# Antibody mutations against a Psychrobacter helix-turn-helix protein

The target was a helix-turn-helix type 11 domain-containing protein from Psychrobacter.

Target sequence: MGKSLNLNRSTKSPLDNFYTIFAAVRGSNGITTAGIESLTKLNRRTIERHVKRMVQEGLISCIPRRPSGYIYQIKSEE

Starting antibody Fv, with each chain numbered sequentially: VH: EVQLVESGGGLVQPGGSLRLSCAASGFTISSYSMSWVRQAPGKGLEWVATIIFLAGRTYYLDSVKGRFTISRDSSKNTLYLQMNSLRAEDTAVYYCAPLIDFYFAYWGQGTLVTVSS VL: DIQMTQSPSSLSASVGDRVTITCKASQNIDDELAWYQQKPGKAPKTLIYLASNLHTGVPSRFSGSGSGTDFTLTISSLQPEDFATYFCLQTDNYPLTFGQGTKVEIK

Computed backbone of the complex, before any changes:
Amino acid sequence: MGKSLNLNRSTKSPLDNFYTIFAAVRGSNGITTAGIESLTKLNRRTIERHVKRMVQEGLISCIPRRPSGYIYQIKSEE
Amino acid sequence: EVQLVESGGGLVQPGGSLRLSCAASGFTISSYSMSWVRQAPGKGLEWVATIIFLAGRTYYLDSVKGRFTISRDSSKNTLYLQMNSLRAEDTAVYYCAPLIDFYFAYWGQGTLVTVSS
Amino acid sequence: DIQMTQSPSSLSASVGDRVTITCKASQNIDDELAWYQQKPGKAPKTLIYLASNLHTGVPSRFSGSGSGTDFTLTISSLQPEDFATYFCLQTDNYPLTFGQGTKVEIK
Repeated sequence: MGKSLNLNRSTKSPLDNFYTIFAAVRGSNGITTAGIESLTKLNRRTIERHVKRMVQEGLISCIPRRPSGYIYQIKSEE
Repeated sequence: EVQLVESGGGLVQPGGSLRLSCAASGFTISSYSMSWVRQAPGKGLEWVATIIFLAGRTYYLDSVKGRFTISRDSSKNTLYLQMNSLRAEDTAVYYCAPLIDFYFAYWGQGTLVTVSS
Repeated sequence: DIQMTQSPSSLSASVGDRVTITCKASQNIDDELAWYQQKPGKAPKTLIYLASNLHTGVPSRFSGSGSGTDFTLTISSLQPEDFATYFCLQTDNYPLTFGQGTKVEIK
């Protein structure tokens, strides 16, 4: 697993961003954009772009939090 | 080294079927969303189908829905396109490509499908 | 569906010329646009991703700009190896759609 298409070890590929962000969400029990920023060191726009696509594609869920913001998590039981 | 090798193209009559294969090496195919993109001779590029990593959700070009099926076999690290009820307008070179972070980063060499009487 | 309209369909230019190709989306796609180069008989090759990021190994004479609906690929000083057909691609939503292509011929 680990070094497959992330093999762009010689470049700063968006490939690393997608799986890096997904791994942060999978490794948490619900996480905010700020939490993903802290774990991945990626900027907020990059994270927002990827999580938007992951939600659209059914890989993660986006849950509103009070008083504001969102929590992202892997869809349960999958 | 990443490699994508398409095969299974050929000459087929209208109404016929073909199964295209894309053998991947240098990465695990099921860890990425995978697509087929085609190009009719002398024409532009046209996206055909995508299978999403993990969940296996699929998307299709409207004109191929119900006729084409994208699938993968993780044990063989191979992507497939089953093409049934082929029409003349399906004549094209078919490329396989991973959809990575909103673009097609790598492409195979393509395999030619010709549908003619 | 999101339509991508490229301009021009073809152009002729001399080595050293500045070449500009535009791509217009029928609705806002933010920056989810890529540019590809294709030479006859070859698979497409990535030039630009997310509107403005240069793909690894692509010469710095290539640049991309734009967001929303209007996007531009620029070749600052055309080289003999740059004659090819260029395509934009939007990945904001399915179906994924390409522009019709721009053929660049060297005069």

All structures and binding effects described here were predicted by computation, and none was measured in an experiment.

## 1. Heavy position 55

The first mutant changed A to P at position 55, in heavy CDR-H2. The starting antibody could not be placed reliably on the target, so the alanine had no known partner. Predicted binding was about the same. The placement remained uncertain, and the starting design stayed the incumbent.

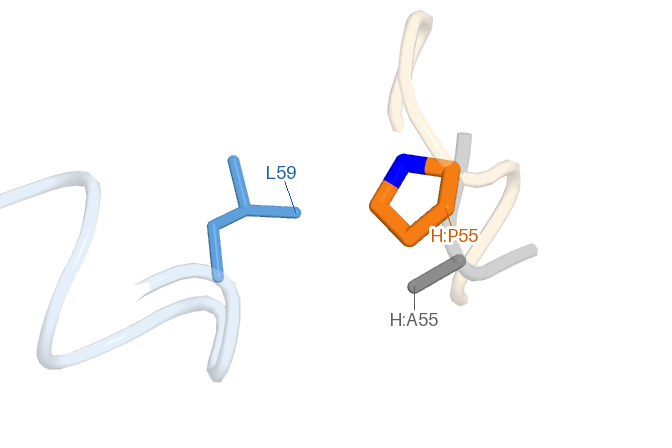
Heavy A to P at position 55 with target L59, showing the old side chain in gray, the new in orange and the target in blue. These views use one predicted model apiece and draw its polar contacts as dashes; some don't hold up in repeat predictions, and the text doesn't count them.

## 2. Light position 32

This mutant changed E to Q at position 32, in light CDR-L1, where contacts were likewise undefined. It was predicted to bind much as before. Removing the negative charge did not settle the docking, and the mutation was dropped.

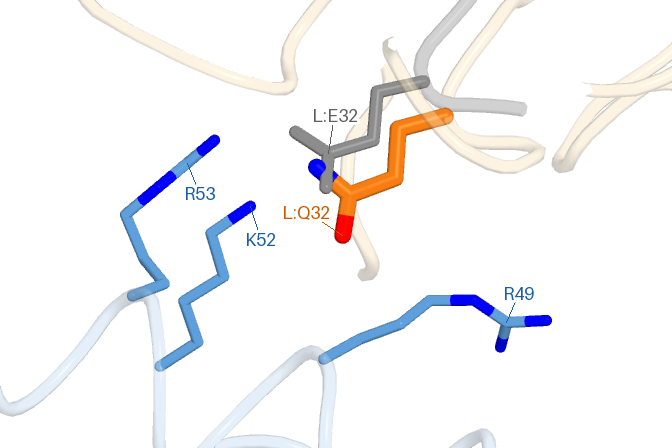
Light E to Q at position 32 with target R49, K52 and R53.

## 3. Heavy position 31 and light position 95

Heavy S to A at position 31 (CDR-H1) was combined with light P to R at position 95 (CDR-L3). Neither original residue had an assignable contact. The mutant was predicted to bind more tightly and became the incumbent. Neither new residue touched the target consistently, so their contacts did not explain the gain.

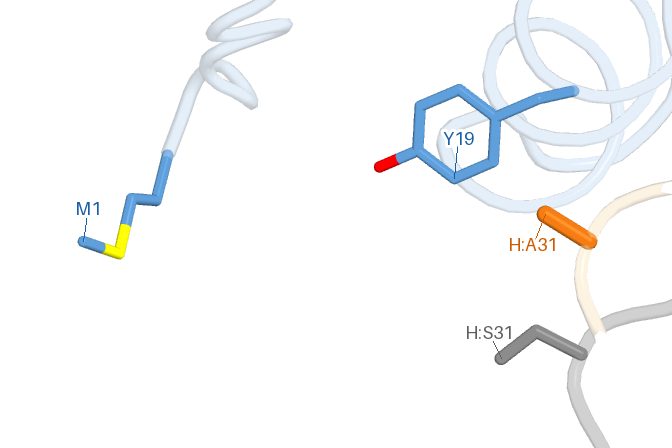
Heavy S to A at position 31 with target M1 and Y19.

## 4. Heavy positions 55 and 105

Heavy A to P at position 55 returned, together with heavy A to D at position 105 (CDR-H3). A55 had grazed target L59, while A105 had no stable partner. Tighter binding was predicted, and both mutations were kept.

Neither new residue made a lasting contact, but the antibody shifted. Heavy I52 and L54 replaced heavy F53 against target L59, and heavy R57 hydrogen-bonded to the target G58 backbone. Heavy F102 left target F18, and light E32 lost a salt bridge to target R53. The benefit was probably indirect, perhaps through loop shape, and could not be assigned to either mutation.

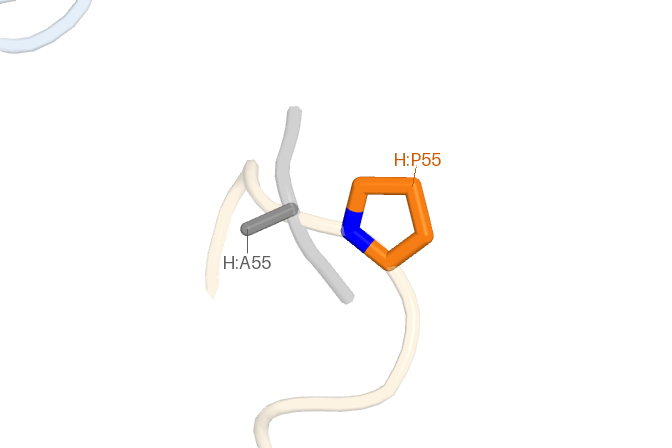
Heavy A to P at position 55, with the old antibody overlaid on the new pose and no target residue near enough to draw.

## 5. Heavy position 33

The mutation was S to L at position 33, in heavy CDR-H1, where serine had made no consistent contact. This mutant was predicted to bind more tightly and took over as incumbent.

L33 lay against target F18 and Y19, and its larger nonpolar side chain probably covered aromatic surface that serine could not. The antibody moved again, forming hydrogen bonds from the heavy A31 backbone to the target D16 backbone and from the heavy Y32 backbone to target Y19. Heavy I52 moved from target L59 to F18.

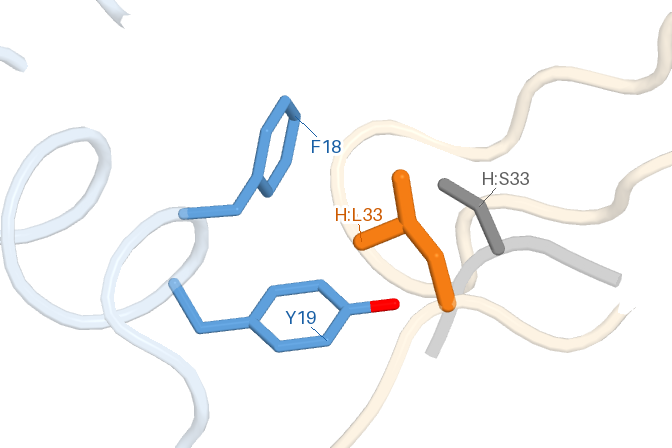
Heavy S to L at position 33 with target F18 and Y19.

## 6. Heavy positions 27 and 106

Heavy F to H at position 27 (CDR-H1) was paired with heavy Y to W at position 106 (CDR-H3). Both original rings had rested on target L7. The pair was predicted to bind more weakly and was discarded.

H27 had no regular partner, and W106 only brushed target L15. The pose changed, breaking the hydrogen bonds from heavy A31 and Y32 to target D16 and Y19. Disturbed nonpolar packing around target L7 may have loosened CDR-H1.

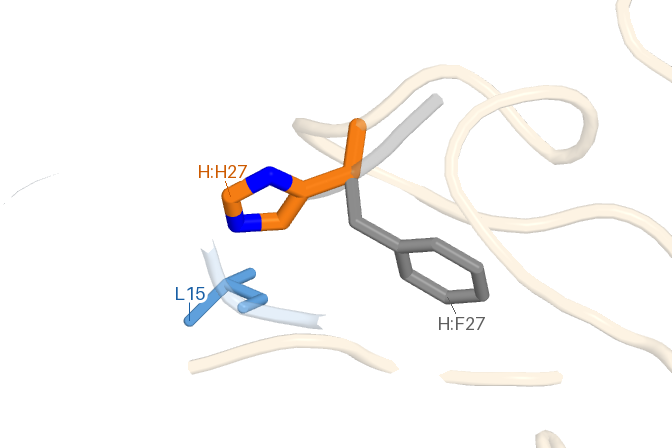
Heavy F to H at position 27 with target L15, the old antibody overlaid on the new pose.

## 7. Light position 91

This mutant carried T to N at position 91, in light CDR-L3. The threonine backbone had hydrogen-bonded to target R53. Predicted binding hardly changed, so the incumbent stood. N91 kept the bond, which plausibly survived because it did not use the side chain.

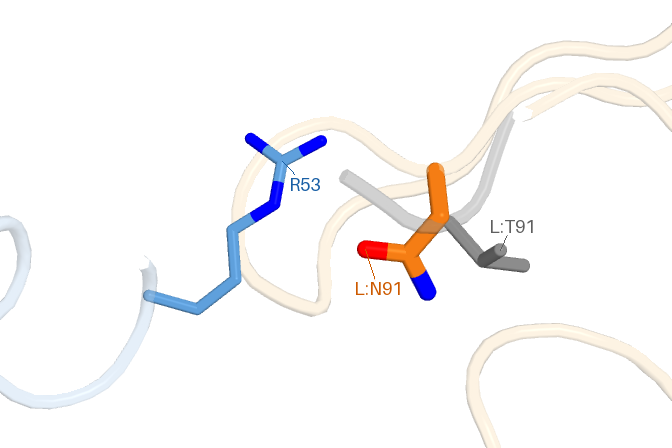
Light T to N at position 91 with target R53.

## 8. Heavy positions 26 and 55

The heavy chain received G to I at position 26 (CDR-H1) and P to I at position 55. G26 had lightly touched target K3 and L5, and P55 had by now settled against target F18 and F22. Weaker binding was predicted, and neither mutation was retained.

I26 skimmed target R9, while I55 kept the proline's partners and added target L59. These contacts did not explain the decline, although replacing glycine or proline may have altered loop shape.

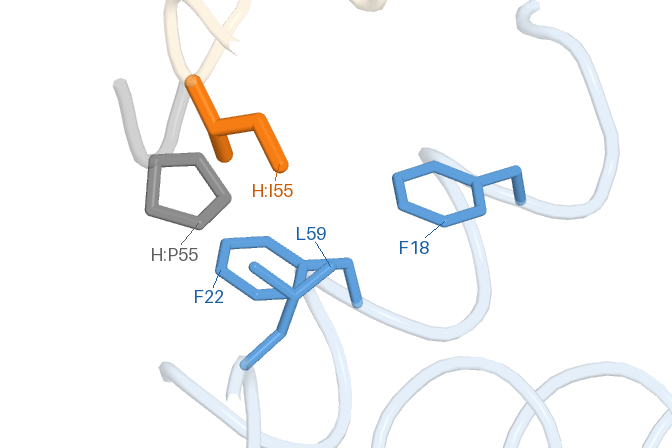
Heavy P to I at position 55 with target F18, F22 and L59.

## 9. Heavy position 27 and light position 94

Heavy F to H at position 27 was tried again, now with light Y to H at position 94 (CDR-L3). F27 had contacted target L7, and Y94 had lain across target F18, R53 and E57. The mutant was predicted to bind far more weakly and was rejected.

H27 again lost target L7, and H94 kept only marginal contact with target R53 and E57. The antibody shifted and lost its CDR-H1 hydrogen bonds to target D16 and Y19. Smaller, more polar rings probably filled these sites poorly, though their separate costs were unknown.

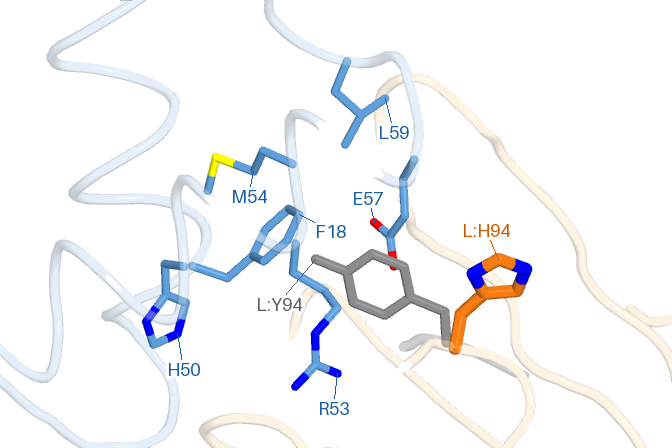
Light Y to H at position 94 with target F18, H50, R53, M54, E57 and L59.

## 10. Heavy position 54 and light position 32

This mutant combined heavy L to I at position 54 (CDR-H2) with light E to K at position 32. L54 had contacted target Y19 and R26, while E32 had lain against target R49 and formed a salt bridge with target R53. It was predicted to bind much more weakly, and the incumbent remained.

I54 turned to target F22 and L59, and heavy L33 lost target Y19. K32 gave up the salt bridge and brought a positive charge close to target R49. Repulsion was a likely contributor, but the altered heavy-chain packing may also have mattered.

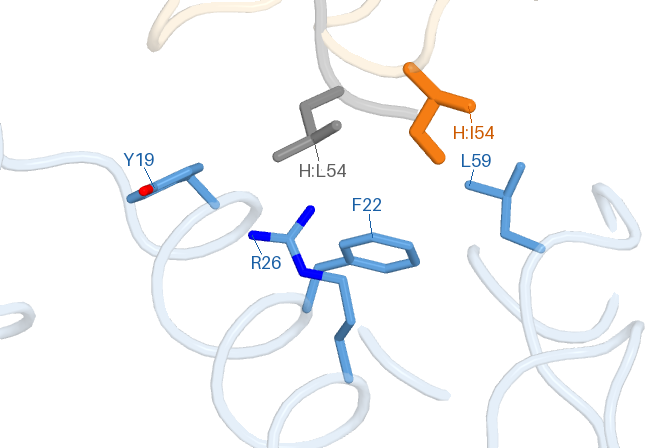
Heavy L to I at position 54 with target Y19, F22, R26 and L59.

## 11. Heavy position 54 and light position 93

Heavy L to F at position 54 accompanied light N to G at position 93 (CDR-L3). L54 had contacted target Y19 and R26, and N93 had only grazed target R53 and E57. This pair was predicted to bind more tightly and became the incumbent.

F54 rested against target F22 and R26, while G93 just reached target R53. Heavy Y59 gained a hydrogen bond to target E57, light D92 formed a salt bridge with target R53, and heavy D101 no longer crowded the like charge of target D16. The ring may have suited its aromatic and arginine neighbors, and glycine may have let CDR-L3 adjust, but neither was tested alone.

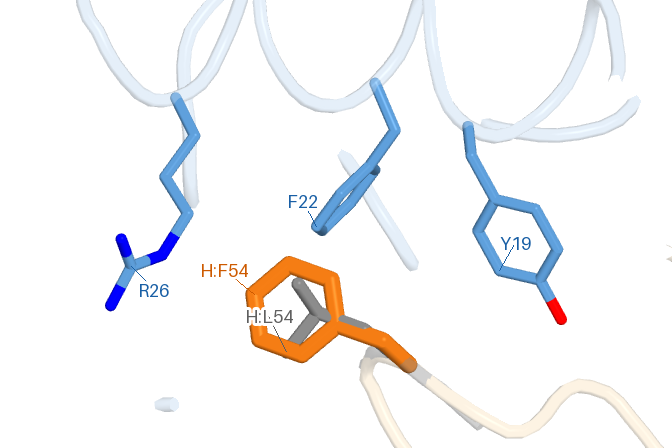
Heavy L to F at position 54 with target Y19, F22 and R26.

## 12. Light position 49

The light framework mutation Y to H at position 49 replaced a residue with no persistent target contact. Binding was predicted to stay about level, and the mutation was not adopted. H49 also stayed clear of the target. The heavy Y32 hydrogen bond to target Y19 disappeared, suggesting that it was not essential by itself.

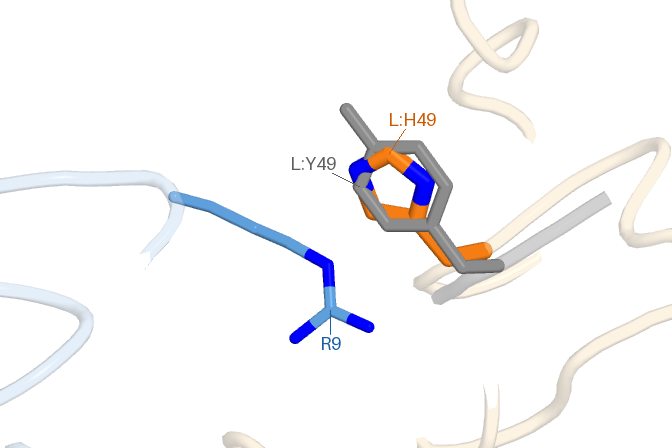
Light Y to H at position 49 with target R9.

## 13. Heavy position 26 and light position 94

Heavy G to S at position 26 was joined by light Y to K at position 94. G26 had shared a backbone hydrogen bond with target L5, and Y94 had contacted target F18, R53 and E57. The mutant was predicted to bind more weakly and was set aside.

S26 lost the bond, K94 retained only target E57, and light D30 lost its salt bridge to target K52. Glycine's backbone freedom and tyrosine's broad ring may each have been missed.

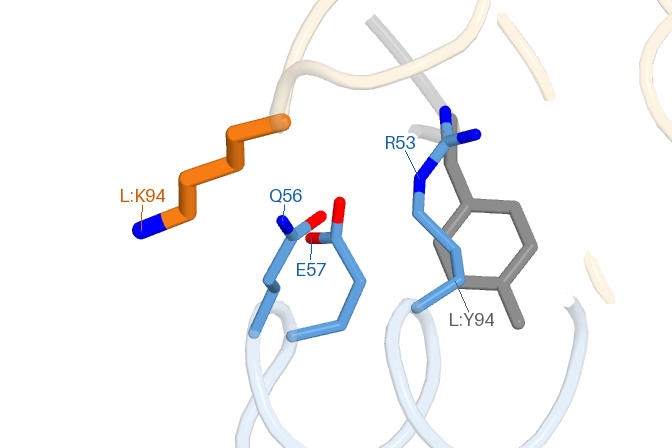
Light Y to K at position 94 with target R53, Q56 and E57, the old antibody overlaid on the new pose.

## 14. Heavy positions 27 and 59

The heavy mutations were F to M at position 27 and Y to R at position 59 (CDR-H2). F27 had rested on target L7, and Y59 had lain against target E57 and hydrogen-bonded to it. Far weaker binding was predicted, leaving the incumbent in place.

M27 made only faint contact with target L7. R59 formed a salt bridge with target E57, but light D30 lost its bridge to target K52, and light E32 and D92 lost theirs to target R53. The new charge pair apparently could not offset these losses.

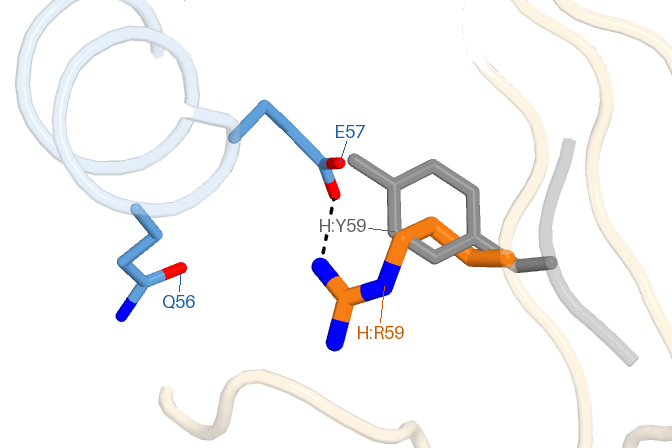
Heavy Y to R at position 59 with target Q56 and E57.

## 15. Heavy position 106 and light position 92

Heavy Y to H at position 106 was combined with light D to Y at position 92 (CDR-L3). Y106 had contacted target L7, and D92 had formed a salt bridge with target R53. The mutant was predicted to bind about as tightly as the incumbent, which was kept.

Heavy H106, V2 and F27 all came away from target L7. Y92 hydrogen-bonded to target K52 and Q56 and, through its backbone, to target R53. These gains may have balanced the losses, or target L7 may have mattered less than earlier mutants suggested.

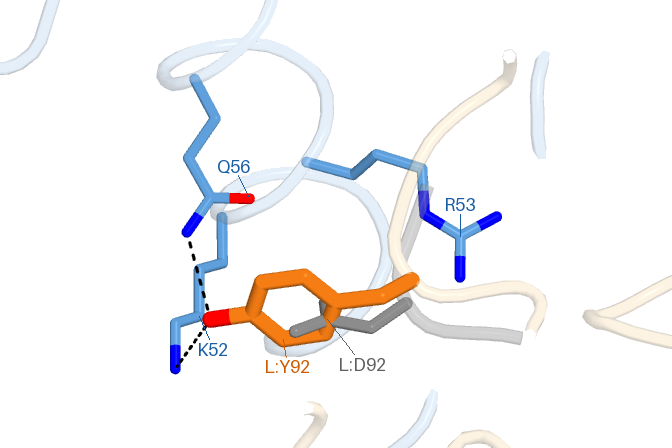
Light D to Y at position 92 with target K52, R53 and Q56.

## Final design and what the target favors

Mutant 11 was the best design, predicted to bind far more tightly than the start and with a confidently modelled interface. It carried the new heavy residues A31, L33, F54, P55 and D105, and light G93 and R95.

Final sequence: VH: EVQLVESGGGLVQPGGSLRLSCAASGFTISAYLMSWVRQAPGKGLEWVATIIFFPGRTYYLDSVKGRFTISRDSSKNTLYLQMNSLRAEDTAVYYCAPLIDFYFDYWGQGTLVTVSS VL: DIQMTQSPSSLSASVGDRVTITCKASQNIDDELAWYQQKPGKAPKTLIYLASNLHTGVPSRFSGSGSGTDFTLTISSLQPEDFATYFCLQTDGYRLTFGQGTKVEIK

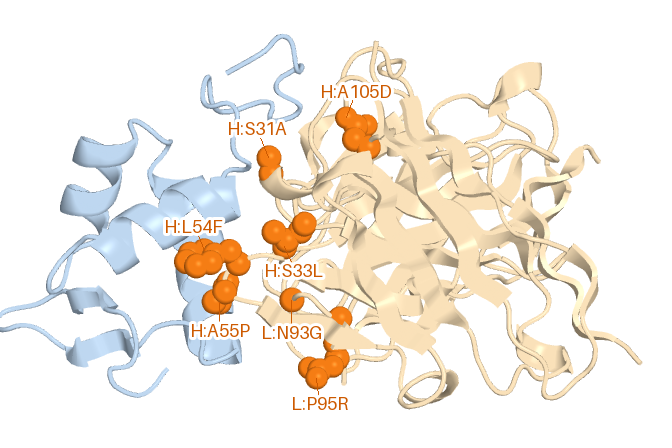
The final complex, with the target in pale blue, the antibody in pale orange and side chains differing from the start as orange spheres.

The predictions favored nonpolar cover for target F18, Y19, F22 and L59, supplied by heavy L33, I52, F54 and P55. Leucine at position 33 was the only mutation to improve predicted binding on its own. Toward the target's N terminus, heavy G26 and A31 made backbone hydrogen bonds, and aromatic heavy F27, Y32 and Y106 surrounded target L7. Basic target R45, R49, K52 and R53 were matched by acidic light D30, D31, E32 and D92, although tyrosine at light 92 was tolerated in one pair. Heavy D101 hydrogen-bonded to target N17 and H50, heavy F102 lay against target R49, H50 and R53, and tyrosines at heavy 59 and light 94 met target E57.

The predictions disfavored a positive charge at light 32 and the tested replacements of heavy G26, F27, P55 and Y59 and light Y94. Each of those changes came with a second mutation, so these cautions remained inferences.